Nanobody variants against the bacterial damage-inducible protein DinB

This site on DinB poses a mixed chemical problem. Its largely helical surface offers small residues and exposed backbone beside bulkier hydrophobic side chains, with acidic and basic groups close by. A binder has to cover the nonpolar parts without stranding a charge away from water or a partner.

Target sequence: MSIAQSLLPEFEHEIAGVRRVLERIPVEHLDYRPHPKSMTLGELANHLAVMPGWVAGTLSTTDMDFDDPEIRASMPKPSSTIEGLLKTLDSGKEEAAKALAKASDADFQVIWSGRAGGKVLFSMPRIAVVRGMVLNHAVHHRAQATVYLRMLDVPVPALYGPSADEA

Starting nanobody: EVQLVESGGGLVQPGGSLRLSCAASGFSFDLYGMSWVRQAPGKGLEWVATIDWDGGIIDYVDSVKGRFTISRDNAKKSLYLQMNSLRAEDTAVYYCAKLIPFFGGDNKDYRGQGTLVTVSS

Modelled complex:
């Protein structure tokens, strides 16, 4: 079984869970912030929505310089509607699926480097970037989003099993 | 699949003007930032200009500031580069590029075939 063959079902499963949470976002409360140092609900939801697209970016590059002027302009349109959030999520998921379908095991072994001002800050295989920066990261923020839903009295969807609101 | 088709290049005298166009398809154009990059004969790729999804963030390489203007029309799924006061050093193949969120425009699969601009007396 190739890396891509094992990874794609996990990715689709976890993104489906993200989708279920985004469908519950109370858009009248996008400015809600549980603490002054926390993201707003809108920022968190849009952050979750863009992450699937990072798979394709990781598989098609070998490094990124965080001082690159294109990075700020690369962020997609933030959404204030469930429809817009889902459009962003689904677009990135489609690009990820295409990139995974073309990726060989050798592609996943390619070293990916993060730099600042030309200096390498870290280097790791692309598989580590995809698993850490996208998959684990999405599960992390999805868990945060369910807490935001609780604080706003919105029913939390079942994810890895029943929630108090859903069998 | 991303499809980007550049047009509007040609031969122009120094001090002249050209307007480049890029027709986009195969993706949700209005969600993404875009860039123009260029490759002079025998040289590597040089970033020229960048615009975010709605034009709220625009930036240029220093050598073209005040002479070039990047713009977009999301309804027509089109990106533009107005080039004024052209110089010999602007001679290059110009490519339009779709930006990858957080990664910028380094992905070769998201550039078109390019359009040649030649600035010559």

All structures and binding effects here are computed, and none is measured. Numbering is sequential along each chain, with no antibody scheme. The reference is the best design so far, initially the starting nanobody.

Variant 1. With I to F at position 51 and K to T at position 98, predicted binding is far worse than the reference's. I51 in CDR2 only grazes target A73, while K98 in CDR3 forms a salt bridge with target E95. Threonine cannot keep that charge pair, a plausible cost, though the variant has no reliable pose to inspect.

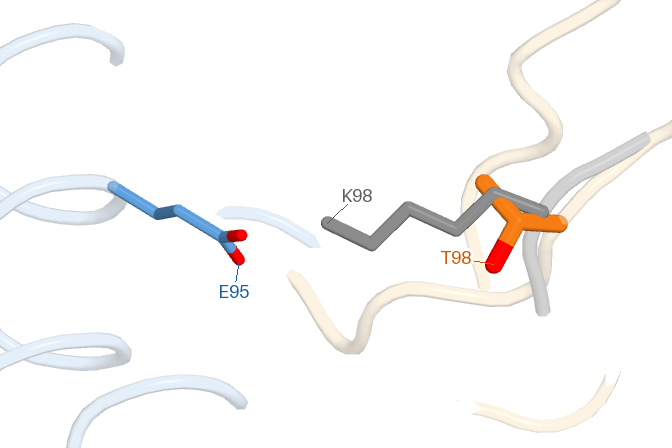
K to T at position 98 near target E95, overlaid on the reference pose, with the old side chain gray, the new orange and target residues blue. Here and below, any dashes link polar atoms that lie close in one sampled model; the text counts only contacts that most of the models share.

Variant 2. If you change D to M at position 52 and P to T at position 101, predicted binding drops sharply. In the reference, D52 rests on target A73 and P101 on target P76. No dependable pose emerges; methionine may crowd the first contact, or losing proline may loosen CDR3.

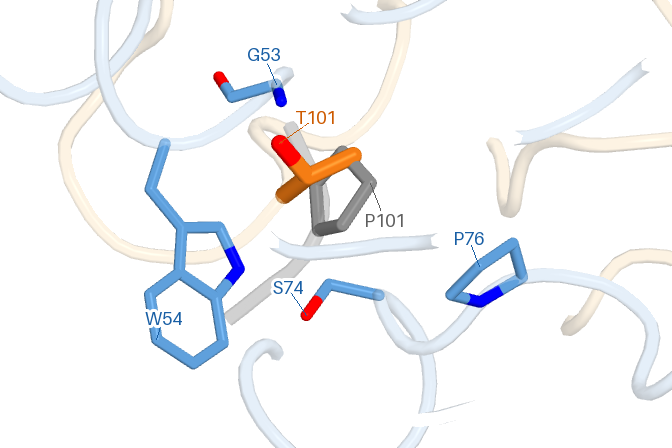
P to T at position 101, overlaid on the reference pose, with target G53, W54, S74 and P76.

Variant 3. The predicted effect of W to H at position 53 and F to H at position 102 is a large reduction in binding. Binder W53 covers target P76, K77 and P78, and binder F102 lies against target W54, M64, F66 and M75. Smaller, more polar histidines probably cover these surfaces poorly, although their placement is uncertain.

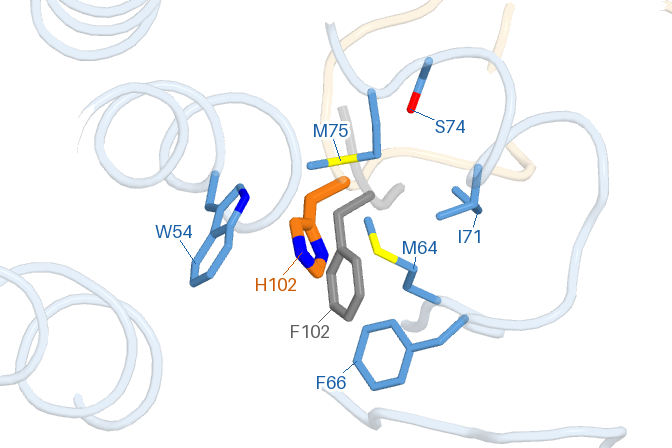
F to H at position 102, with target W54, M64, F66 and M75.

Variant 4. After Y to N at position 32 and G to F at position 33, modelled binding is far below the reference's. In CDR1, Y32 hydrogen-bonds to target S91 and G33 skims target A73. The new pose is unresolved, but asparagine may fall short of the serine, and phenylalanine may lack room.

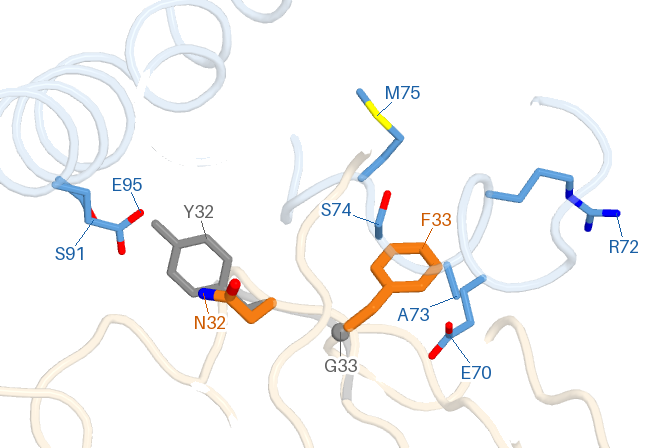
Y to N at position 32 and G to F at 33, overlaid on the reference pose, with target A73 and S91.

Variant 5. Change L to A at position 99 and F to G at position 103, and expected binding falls steeply. Binder L99 contacts target E70, A73 and S74, while binder F103 meets target W54, G57, T58 and W112. Both substitutions strip nonpolar surface from CDR3, and either could explain why no convincing complex forms.

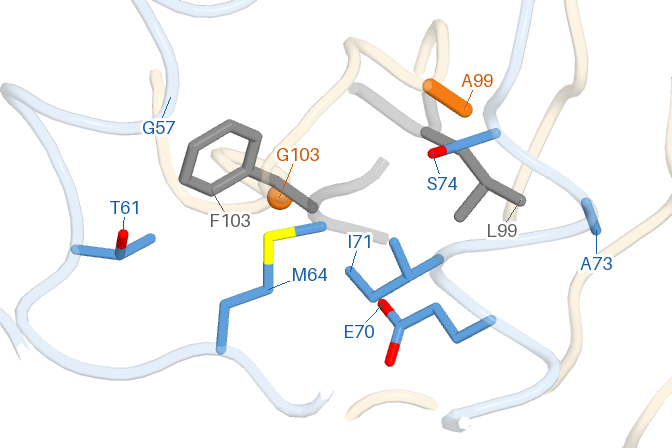
L to A at position 99 and F to G at 103, with target G57, E70, A73 and S74.

Variant 6. The computed effect of G to A at position 33 and G to F at position 104 is a large loss of binding. Binder G33 lightly touches target A73, as binder G104 does target E70 and S74. Such faint contacts, with no trustworthy new pose, leave the loss unexplained.

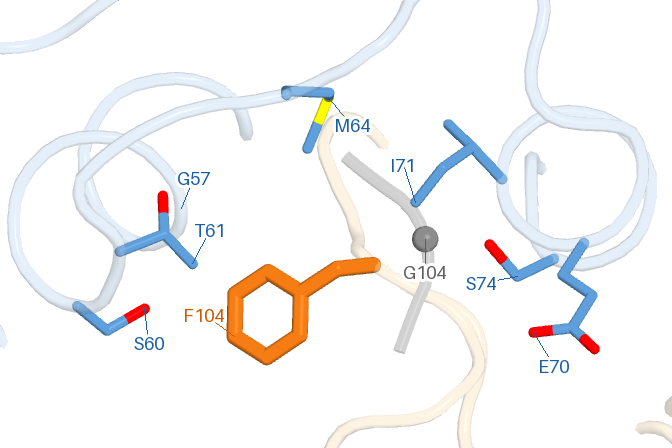
G to F at position 104, with target E70, I71 and S74.

Variant 7. Predicted binding after D to E at position 52 and Y to W at position 110 is much weaker than the reference's. Binder D52 sits against target A73, and binder Y110 brushes target A56 and E95. Both replacements are larger, so crowding is possible, but the variant cannot be placed reliably.

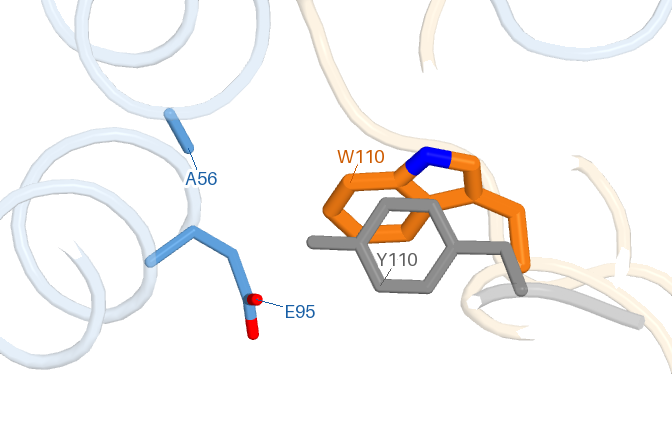
Y to W at position 110, with target A56 and E95.

Variant 8. If you change S to E at position 35 and D to I at position 109, modelled binding goes far down. Binder S35 hydrogen-bonds to target E70, whereas binder D109 hardly reaches target K102. The new geometry is uncertain, but glutamate would replace a hydrogen-bond donor with a repelling charge.

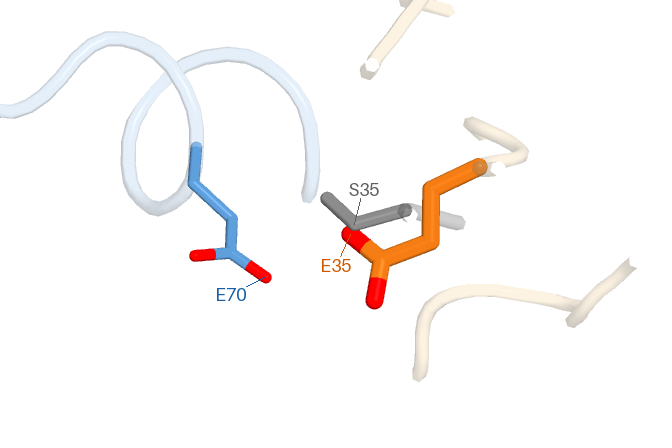
S to E at position 35, with target E70.

Variant 9. The effect of L to V at position 99 and N to A at position 107 is a large predicted reduction, without a settled pose. Valine may not span target E70, A73 and S74 as leucine does, and alanine lacks the amide with which binder N107 hydrogen-bonds to target S60.

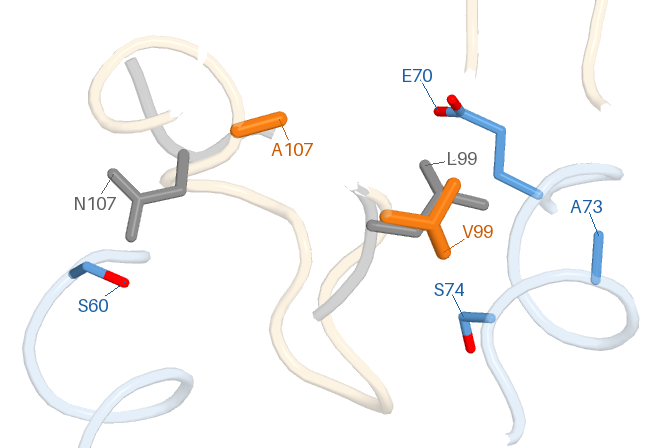
L to V at position 99 and N to A at 107, overlaid on the reference pose, with target S60, E70, A73 and S74.

Variant 10. With S to W at position 28 and F to V at position 102, computed binding is far poorer than the reference's. Binder S28 is peripheral, just reaching target K87. No credible pose results, perhaps because valine is too short to replace phenylalanine against target W54, M64, F66 and M75.

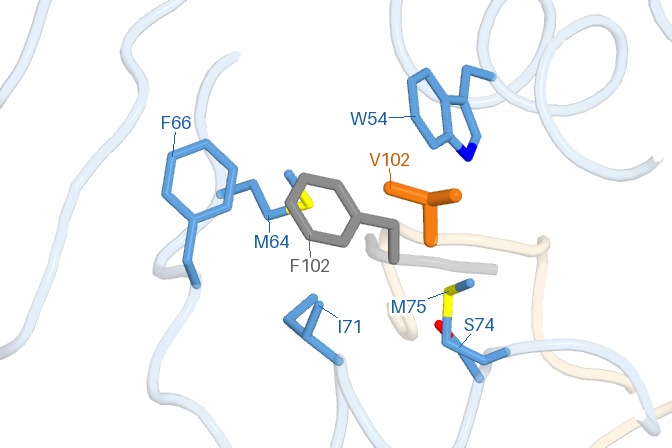
F to V at position 102, with target W54, M64, F66 and M75.

Variant 11. Change L to D at position 31 and I to T at position 51, and predicted binding goes up. Binder L31 has packing and a backbone hydrogen bond with target K77; D31 only grazes that lysine, though its opposite charge may help. T51, like the isoleucine, scarcely meets target A73. The pose shifts: binder F103 gains a backbone hydrogen bond to target G57, while binder Y32 loses its bond to target S91 and binder P101 leaves target P76. Neither substitution can be credited alone, and both carry forward in the new reference.

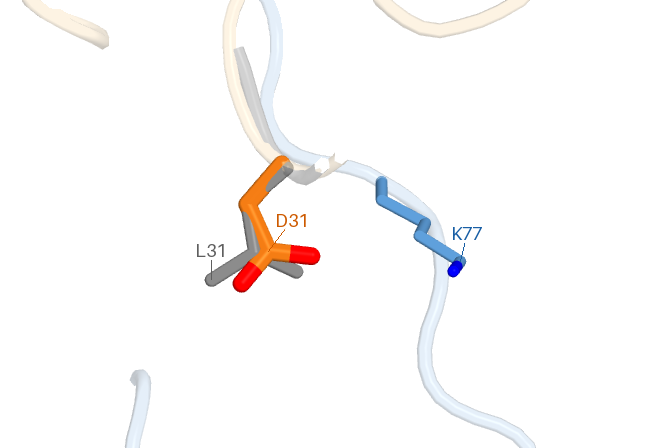
L to D at position 31 beside target K77, with the old binder overlaid on the new pose.

Variant 12. The predicted effect of F to N at position 103 and G to K at position 104 is a large improvement. In the reference, F103 bonds to the backbone of target G57 and lies against target T61, M64 and I71; N103 instead nestles against target V50 and G53. Position 104 stays marginal, moving from target A56 and E95 to S91 and E95, where a positive charge may be welcome. Binder F102 gains packing with target G57, and binder T50 with target P69 and A73. A smaller residue at 103 may let the loop seat more closely. This variant becomes the reference.

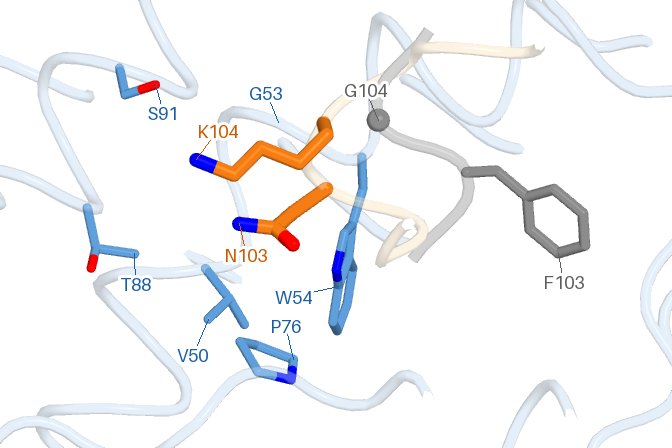
F to N at position 103 and G to K at 104, old binder overlaid on the new pose, with target V50, G53 and S91.

Variant 13. After S to Y at position 35 and N to L at position 107, expected binding is far worse than the reference's. The pose is indeterminate. Tyrosine may be too bulky for serine's place beside target E70, and leucine cannot reproduce asparagine's hydrogen bond to the backbone of target S60.

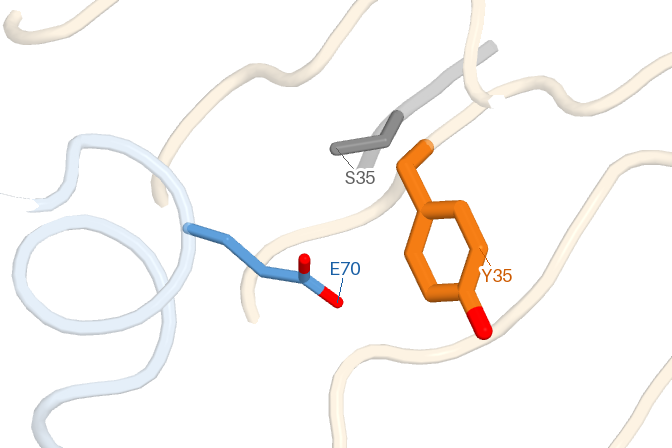
S to Y at position 35, with target E70.

Variant 14. If you change S to R at position 35 and N to D at position 103, computed binding falls sharply. Binder R35 turns the hydrogen bond with target E70 into a salt bridge, but D103 leaves target V50 and G53 and finds no steady partner. In the shifted pose, binder W47 and T50 lose their packing with target P69. The new charge pair apparently cannot offset the disruption.

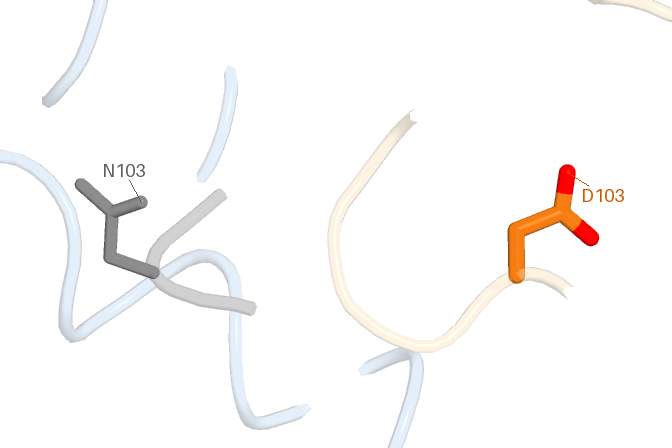
N to D at position 103, old binder overlaid on the new pose, with no target residue close enough to draw.

Variant 15. The modelled effect of D to S at position 52 and N to G at position 103 is about neutral, so the reference stands. Binder S52 keeps the contact with target A73, while G103 gives up target V50 and G53 and merely skims target E70, I71 and S74. As the pose shifts, binder F102 leaves target G57 and T58, but binder D31 gains a backbone hydrogen bond with target K77 and binder Y32 meets target P76, which may compensate.

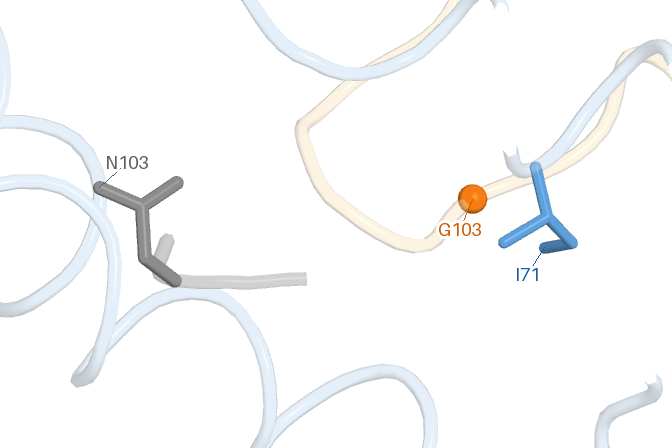
N to G at position 103 near target I71, old binder overlaid on the new pose.

Variant 16. With D to I at position 59 and G to Q at position 105, predicted binding is far below the reference's. Binder D59 leans on target P69, and binder G105 passes close to target A56, G57 and S60. Glutamine may crowd this stretch, but without a reliable pose the cause stays open.

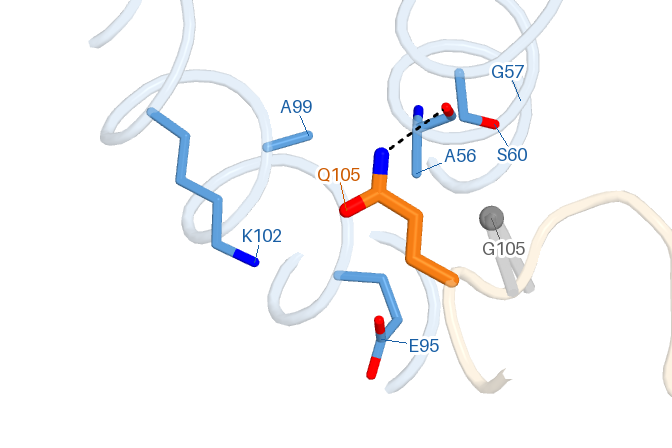
G to Q at position 105, with target A56, G57 and S60.

Variant 17. Change P to L at position 101 and N to Y at position 103, and predicted binding goes down. Binder L101 trades target P76 for V50 and M75, while binder Y103 leaves target V50 and G53 to hydrogen-bond with the backbone of target A56 and G57. The pose shifts, separating binder F102 from target G57 and T58, and binder T50 from target A73. These losses may outweigh the new contacts.

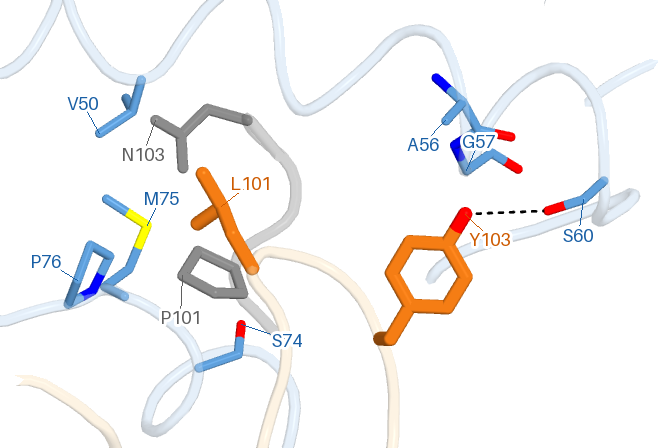
P to L at position 101 and N to Y at 103, old binder overlaid on the new pose, with target V50, A56, G57 and M75.

The best design overall is variant 12, which carries D31, T51, N103 and K104. It is predicted to bind far better than the start, with a confidently modelled interface.

Final sequence: EVQLVESGGGLVQPGGSLRLSCAASGFSFDDYGMSWVRQAPGKGLEWVATTDWDGGIIDYVDSVKGRFTISRDNAKKSLYLQMNSLRAEDTAVYYCAKLIPFNKGDNKDYRGQGTLVTVSS

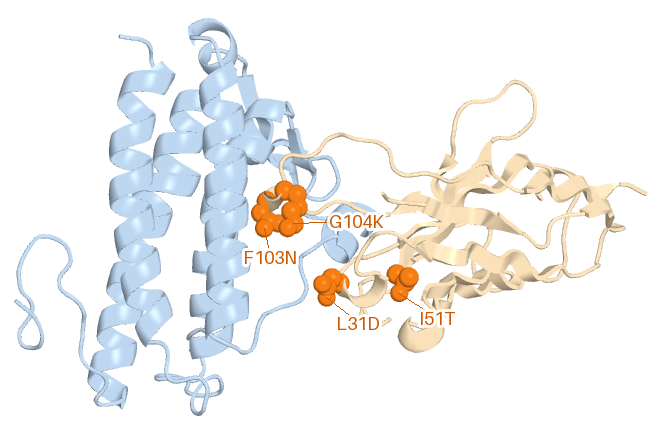
The final complex, with the target pale blue, the binder pale orange and side chains that differ from the start as orange spheres.

Because substitutions come in pairs, preferences at single positions are inferences. The predictions favor a hydrophobic CDR3 core: F102 against target W54, G57, T58, M64 and W112, L99 across target E70, A73 and S74, and P101 on target P76. Binder W47 and W53 add aromatic cover over target P69 and P78, respectively. Around this core, the favored polar pairings are binder S35 with target E70, binder N107 with the backbone of target S60, and binder D31 with target K77, a salt bridge in the final model.

The predictions also favor a small, uncharged residue at binder position 103, asparagine or possibly glycine, alongside K104, and short side chains at binder positions 33, 35, 52 and 105. They disfavor shrinking L99 or F102, replacing P101, placing bulk or charge at position 35, and gaining a polar contact at the expense of the surrounding packing.